The target was the bacterial protein bS6, a component of the small ribosomal subunit. Its binding site lay mainly across a set of β-strands and extended onto adjoining loops.

Target sequence: MERRSNGMNKYESIFIINPELGEEKRKEVIDKIKAVITSSGGNLLGLDEWGVRRLAYPVKGCEEGYYCFLNLEAIPAVIESLERNYRTIEEIIKYLSVRIEERKPKPKKIKPKRYRPRIKQEYGNRRYESRRYERR

The starting design was a 64-residue minibinder with two helices: ESLEELVRSLQKKLEMLDILAEQIVNFIEEGDFRQARKAIRSFIRVSRSAVRRIERIYRKIESQ

Computed backbone of the complex, before any changes:
């Protein structure tokens, strides 16, 4: 089993299929895209079919498209292969892929919250220090 | 990477955000809160990545 993080990046990708395509042919397109990812060494994390949605503009004569949303981990060569297949498959009318960077790891170091109410003691010598931790 | 590549990367992220925003509205109107939540999480990740890209572009321009 291949280990994660061997130069693997996270990507999100959308491809949009001609909405006039029959269900069987659409499934073939989706399966081909999945196969491209896995045969190239990518890790398909998920695929969501959003269904037929209206496009903001007509694309290749279509006013609607069948949207598919992908999450994957892959080295860059896999995403290049994926987009090459997007361009080659005539039934895919539009596509878009973006790299997702990992979250920043750590919150800023914050001293432990030490609540110290200020107490004035008029009779005793005192040295109360109170520190109020600022939120965020 | 080159300034041109950074700008291209930012443009793709902004296009993805536009698509995600529209779909989030659609999922909410359909009552599909599970999918809406997933799309929102994606929106947040892409947004943070886009901010990092614009900051890198700014620094590259500043060093010119």
């Amino acid at each position: 089993m291949e280990r994660r993080s061997n130069g693997m990046n996270k990507y999100e990708s959308i491809f949009i299929i001609n909405p006039e395509l029959g269900e069987e042919k659409r499934k073939e397109v989706i399966d081909k895209i999945k196969a491209v990812i896995t045969s190239s060494g990518g890790n398909l994390l998920g695929l969501d079919e959003w269904g037929v949605r209206r496009l903001a503009y007509p694309v290749k004569g279509c006013e609607e498209g069948y949207y598919c949303f992908l999450n994957l981990e892959a080295i860059p060569a896999v995403i290049e292969s994926l987009e090459r297949n997007y361009r080659t498959i005539e039934e895919i009318i539009k596509y878009l892929s973006v790299r997702i960077e990992e979250r920043k790891p750590k919150p800023k170091k914050i001293k432990p919250k030490r609540y110290r109410p200020r107490i004035k003691q008029e009779y005793g010598n005192r040295r109360y220090e109170s520190r109020r931790y600022e939120r965020r | 990477e080159s300034l041109e590549e950074l700008v291209r990367s930012l443009q793709k992220k902004l296009e993805m955000l536009d698509i995600l925003a529209e779909q989030i509205v659609n999922f909410i109107e359909e009552g599909d809160f599970r999918q809406a939540r997933k799309a929102i999480r994606s929106f947040i990740r892409v947004s943070r990545s886009a901010v990092r890209r614009i900051e890198r572009i700014y620094r590259k321009i500043e060093s010119q």

All structures and binding outcomes here were computed, not measured. Each candidate was built from the running best and compared with it, and mutations always refer to the binder.

## Candidate 1: E15→F and V46→L

For E15→F with V46→L, predicted binding was far lower. On helix 1, E15 had formed a salt bridge with target K94 and rested against L96. On helix 2, V46 had only grazed target E12, V98 and I100. The variant could not be placed reliably on the target, so its contacts offered no explanation.

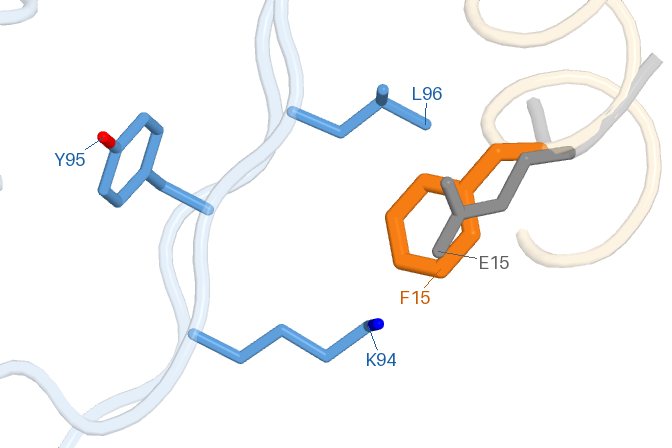
E15→F, with the variant overlaid on the earlier pose, showing the old side chain in gray, the new in orange, and target K94, Y95 and L96 in blue. Throughout, dashed lines are the polar contacts of just the one model drawn; the description keeps to bonds found in a majority of the models.

## Candidate 2: M16→F

In the modelled complex, the M16→F variant bound more favorably than the running best. This helix 1 methionine had contacted target S13, I14, L96 and V98. Phenylalanine kept those neighbors and also reached E12 and F69. Its broad, rigid ring probably covered this largely hydrophobic patch more fully. The mutation was carried forward.

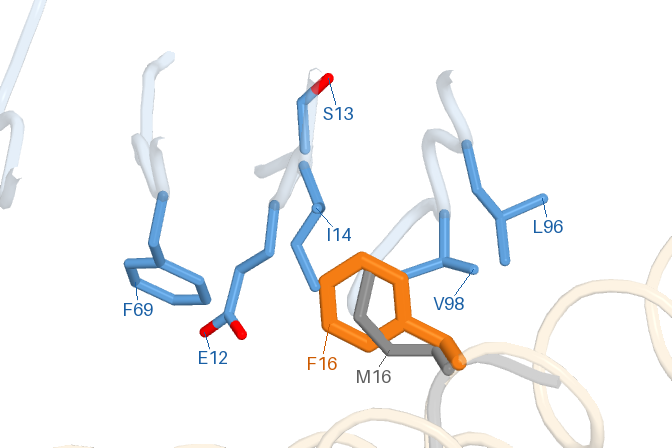
M16→F beside target E12, S13, I14, F69, L96 and V98.

## Candidate 3: F16→L and E30→S

When the binder was modified through F16→L and E30→S, its predicted affinity fell sharply. Leucine retained target I14, L96 and V98 but lost E12, S13 and F69. Farther along helix 1, serine gave up the salt bridge to target R53. Poorer filling of the hydrophobic patch was a plausible cause, though the two losses could not be separated.

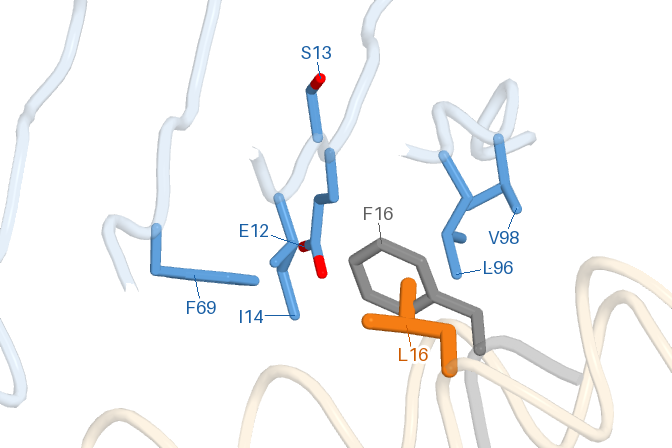
F16→L beside target E12, S13, I14, F69, L96 and V98.

## Candidate 4: E30→Q and R52→F

The binder was changed by E30→Q and R52→F, with essentially no net effect on computed binding. Glutamine lost the salt bridge to target R53, which gained a hydrogen bond from binder Q23. On helix 2, phenylalanine lay against target E101 and E102, replacing an arginine that had sat near the likewise positive target R103. Relief of repulsion may have offset lost attraction, or both may have mattered little. Neither mutation was kept.

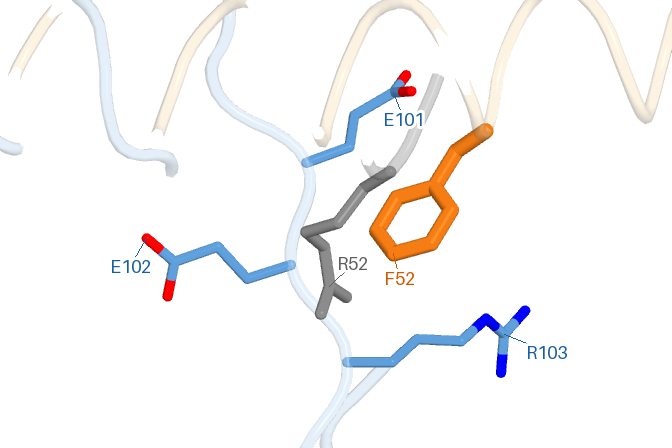
R52→F beside target E101, E102 and R103.

## Candidate 5: F16→Y and R53→H

In terms of predicted binding, F16→Y and R53→H made the binder far inferior to the running best. Tyrosine touched the same residues as phenylalanine, but binder I19 lost contact with target I14. On helix 2, histidine replaced a salt bridge to target E101 with a hydrogen bond and packing. Burying tyrosine's polar hydroxyl among hydrophobic residues may have been costly, although that change was not tested alone.

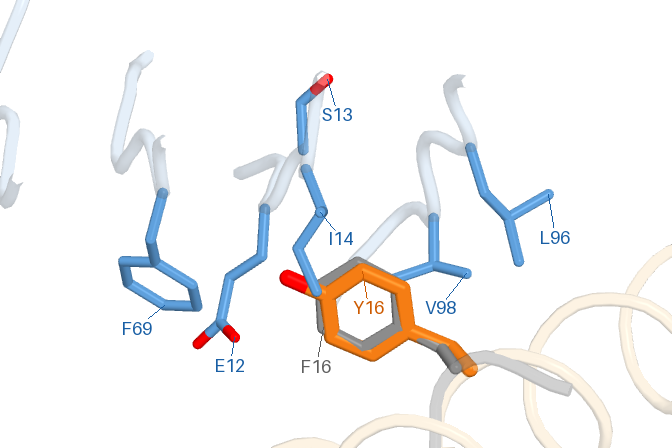
F16→Y beside target E12, S13, I14, F69, L96 and V98.

## Candidate 6: E30→D and V46→M

With E30→D and V46→M, computed affinity was greatly diminished. Aspartate preserved the salt bridge to target R53. Methionine reached target E12 and V98 in addition to I100, which valine already met. More contact was therefore no guarantee of improvement, and the longer side chain may have crowded the interface.

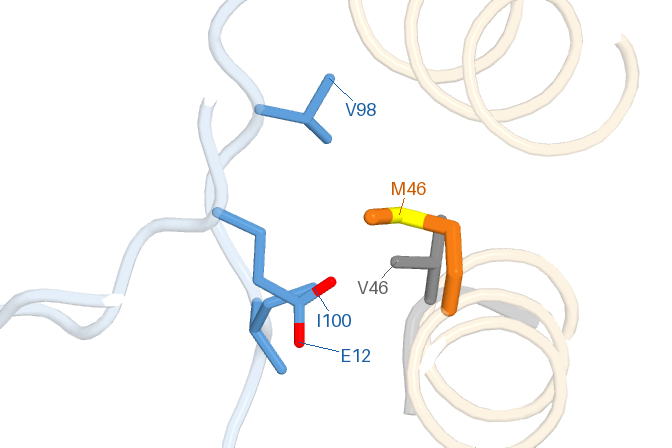
V46→M beside target E12, V98 and I100.

## Candidate 7: A39→T and R52→Y

For A39→T with R52→Y, predicted binding was higher. On helix 2, A39 had lacked a stable partner, whereas threonine reached target W50. Tyrosine kept arginine's contacts with target E101 and R103 without putting two positive charges together. Binder S49 also gained packing against target E101, while E15 lost its salt bridge. Added packing, reduced repulsion or both could have helped, and both mutations were carried forward.

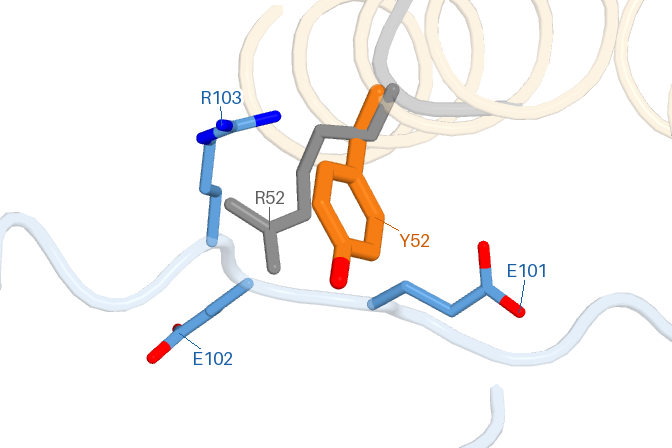
R52→Y beside target E101, E102 and R103.

## Candidate 8: Q23→A and R53→V

In the modelled complex, the variant with Q23→A and R53→V bound more favorably than the running best. On helix 1, alanine stayed against target W50 but no longer met target R53. Valine gave up the salt bridge to target E101, which instead engaged binder S9 and K13, and binder E15 regained its bridge to target K94. Smaller side chains may have let the helices settle better, though neither could be credited alone. Both were kept.

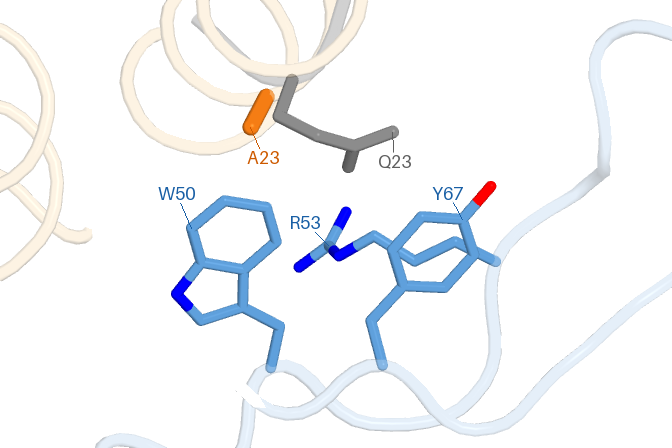
Q23→A beside target W50, R53 and Y67.

## Candidate 9: K38→Q and S42→D

When helix 2 was modified through K38→Q and S42→D, predicted affinity fell. Glutamine lost the salt bridge to target D48. Serine had hydrogen-bonded to target E12, whereas aspartate brought a second negative charge beside it. Both changes seemed poorly suited to this acidic part of the strands.

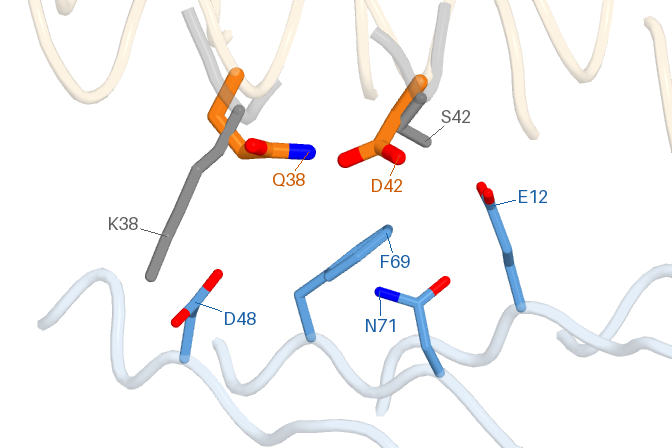
S42→D and K38→Q beside target E12, D48, F69 and N71.

## Candidate 10: S9→A and E15→S

Helix 1 was changed by S9→A and E15→S, and computed binding stayed about the same. Alanine lost the hydrogen bond to target E101, while serine lost the bridge to target K94 and only brushed L96. These interactions appeared dispensable, or were offset by gains such as a hydrogen bond from binder Q35 to target D48. The running best was unchanged.

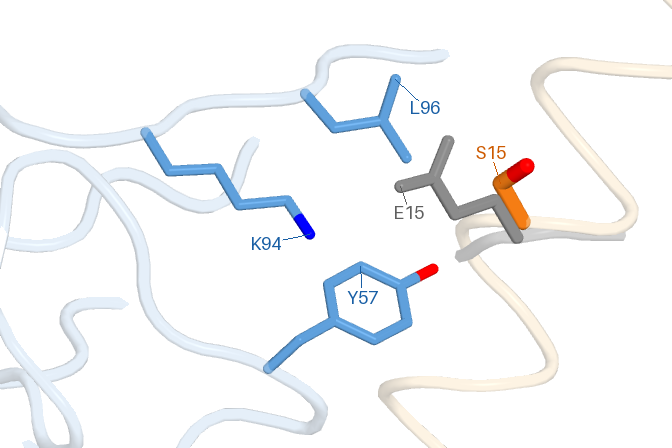
E15→S beside target Y57, K94 and L96.

## Candidate 11: E15→L and F27→L

In terms of expected binding, E15→L and F27→L left the binder far behind the running best. L15 lost the bridge to target K94 and scarcely met L96. On helix 1, F27 had lain against target W50 and R53, but leucine reached only R53. Since similar losses at position 15 had been tolerated in candidate 10, the missing aromatic contact with W50 was the likelier cause.

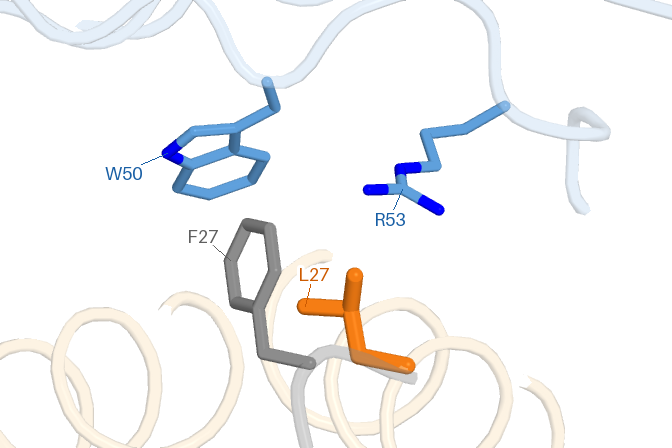
F27→L beside target W50 and R53.

## Candidate 12: E55→T

With E55→T, predicted affinity was roughly retained. This helix 2 position lost its salt bridge to target R103, and binder S9 and R56 lost their polar links to target E101. Such loop contacts may have contributed little because water competes well for charged groups. The mutation was not adopted.

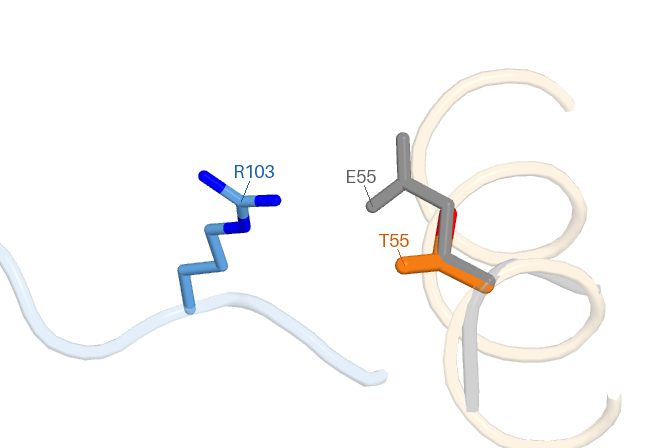
E55→T beside target R103, with the old binder overlaid on the new pose.

## Candidate 13: F16→V and V46→M

For F16→V with V46→M, modelled binding was much lower. Valine retained only target L96 and V98, while methionine again pressed against E12, V98 and I100. Other contacts shifted, with binder T39, S42 and S49 each losing an interaction. Extra bulk on helix 2 apparently could not replace the ring on helix 1, and may have added a penalty of its own.

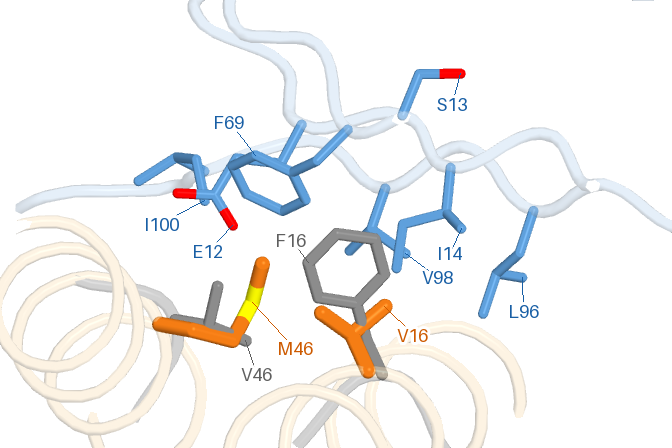
F16→V and V46→M beside target E12, S13, I14, F69, L96, V98 and I100.

## Candidate 14: K12→W and Y52→W

In the computed complex, the variant with K12→W and Y52→W bound far less favorably than the running best. On helix 1, W12 contacted target L96, just as lysine had. W52 kept target R103 but lost E101 and E102. The bulky rings may have fitted poorly at either position, but the contacts did not settle which.

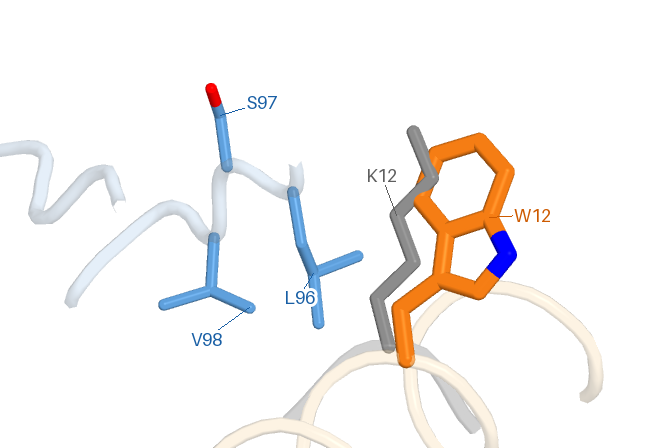
K12→W beside target L96, S97 and V98.

## Candidate 15: K38→R and T39→L

When the binder was modified through K38→R and T39→L, its predicted affinity declined. Arginine still paired with target D48, and leucine still touched W50, although binder Q35 lost its packing against D48. The larger side chains may have fitted less well, but such similar contacts explained little.

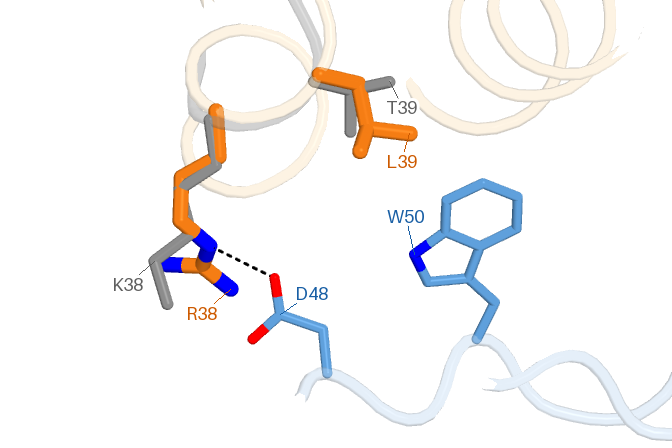
K38→R and T39→L beside target D48 and W50.

## Candidate 16: K13→N and F27→L

The binder was changed by K13→N and F27→L, and a large impairment in predicted binding followed. On helix 1, K13 had lain against target V98, hydrogen-bonded to the R99 backbone and paired with E101. The shorter, neutral asparagine only skimmed V98 and R99. L27 again lost target W50, so either mutation could have contributed.

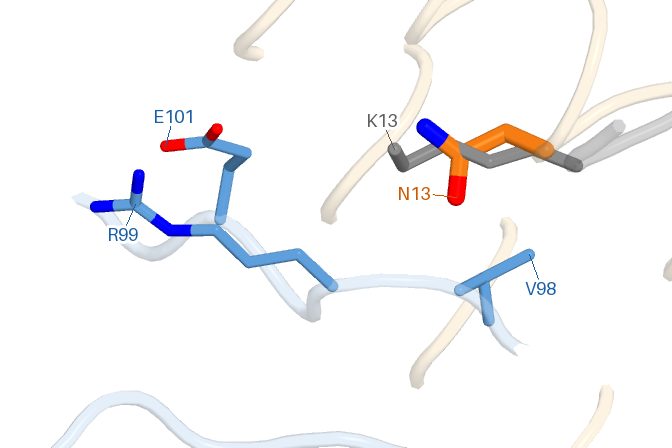
K13→N beside target V98, R99 and E101.

## What the predictions favored

The overall best was candidate 8, which carried M16→F, Q23→A, A39→T, R52→Y and R53→V and was predicted to bind far better than the starting design.

Final sequence: ESLEELVRSLQKKLEFLDILAEAIVNFIEEGDFRQARKTIRSFIRVSRSAVYVIERIYRKIESQ

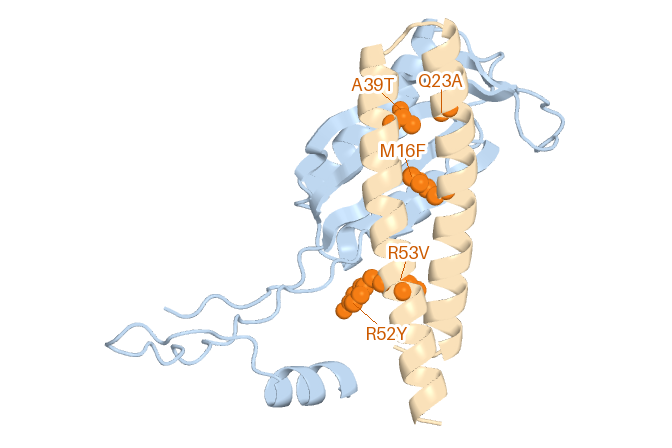
The final complex, with the target in pale blue, the binder in pale orange and side chains that differ from the start as orange spheres.

The predictions favored phenylalanine at binder position 16, covering the patch around target I14, F69, L96 and V98. This was the only improvement traced to a single mutation. Paired mutations suggested a second anchor at target W50, met by aromatic F27 and compact A23 and T39. Around these, the favored design placed positive K13 and K38 by target E101 and D48, neutral S42 by target E12, and Y52 along the E101–R103 loop, with a small valine at binder position 53. Salt bridges from binder positions 15, 30 and 55 appeared more expendable.

The predictions argued against smaller or hydroxyl-bearing replacements for F16, leucine at 27, asparagine at 13 and a negative charge at 42. They also disfavored designs with larger side chains at 46, leucine at 39, or tryptophans at 12 and 52. Each of these cautions came from paired mutations, so the blame assigned to any one position remained an inference.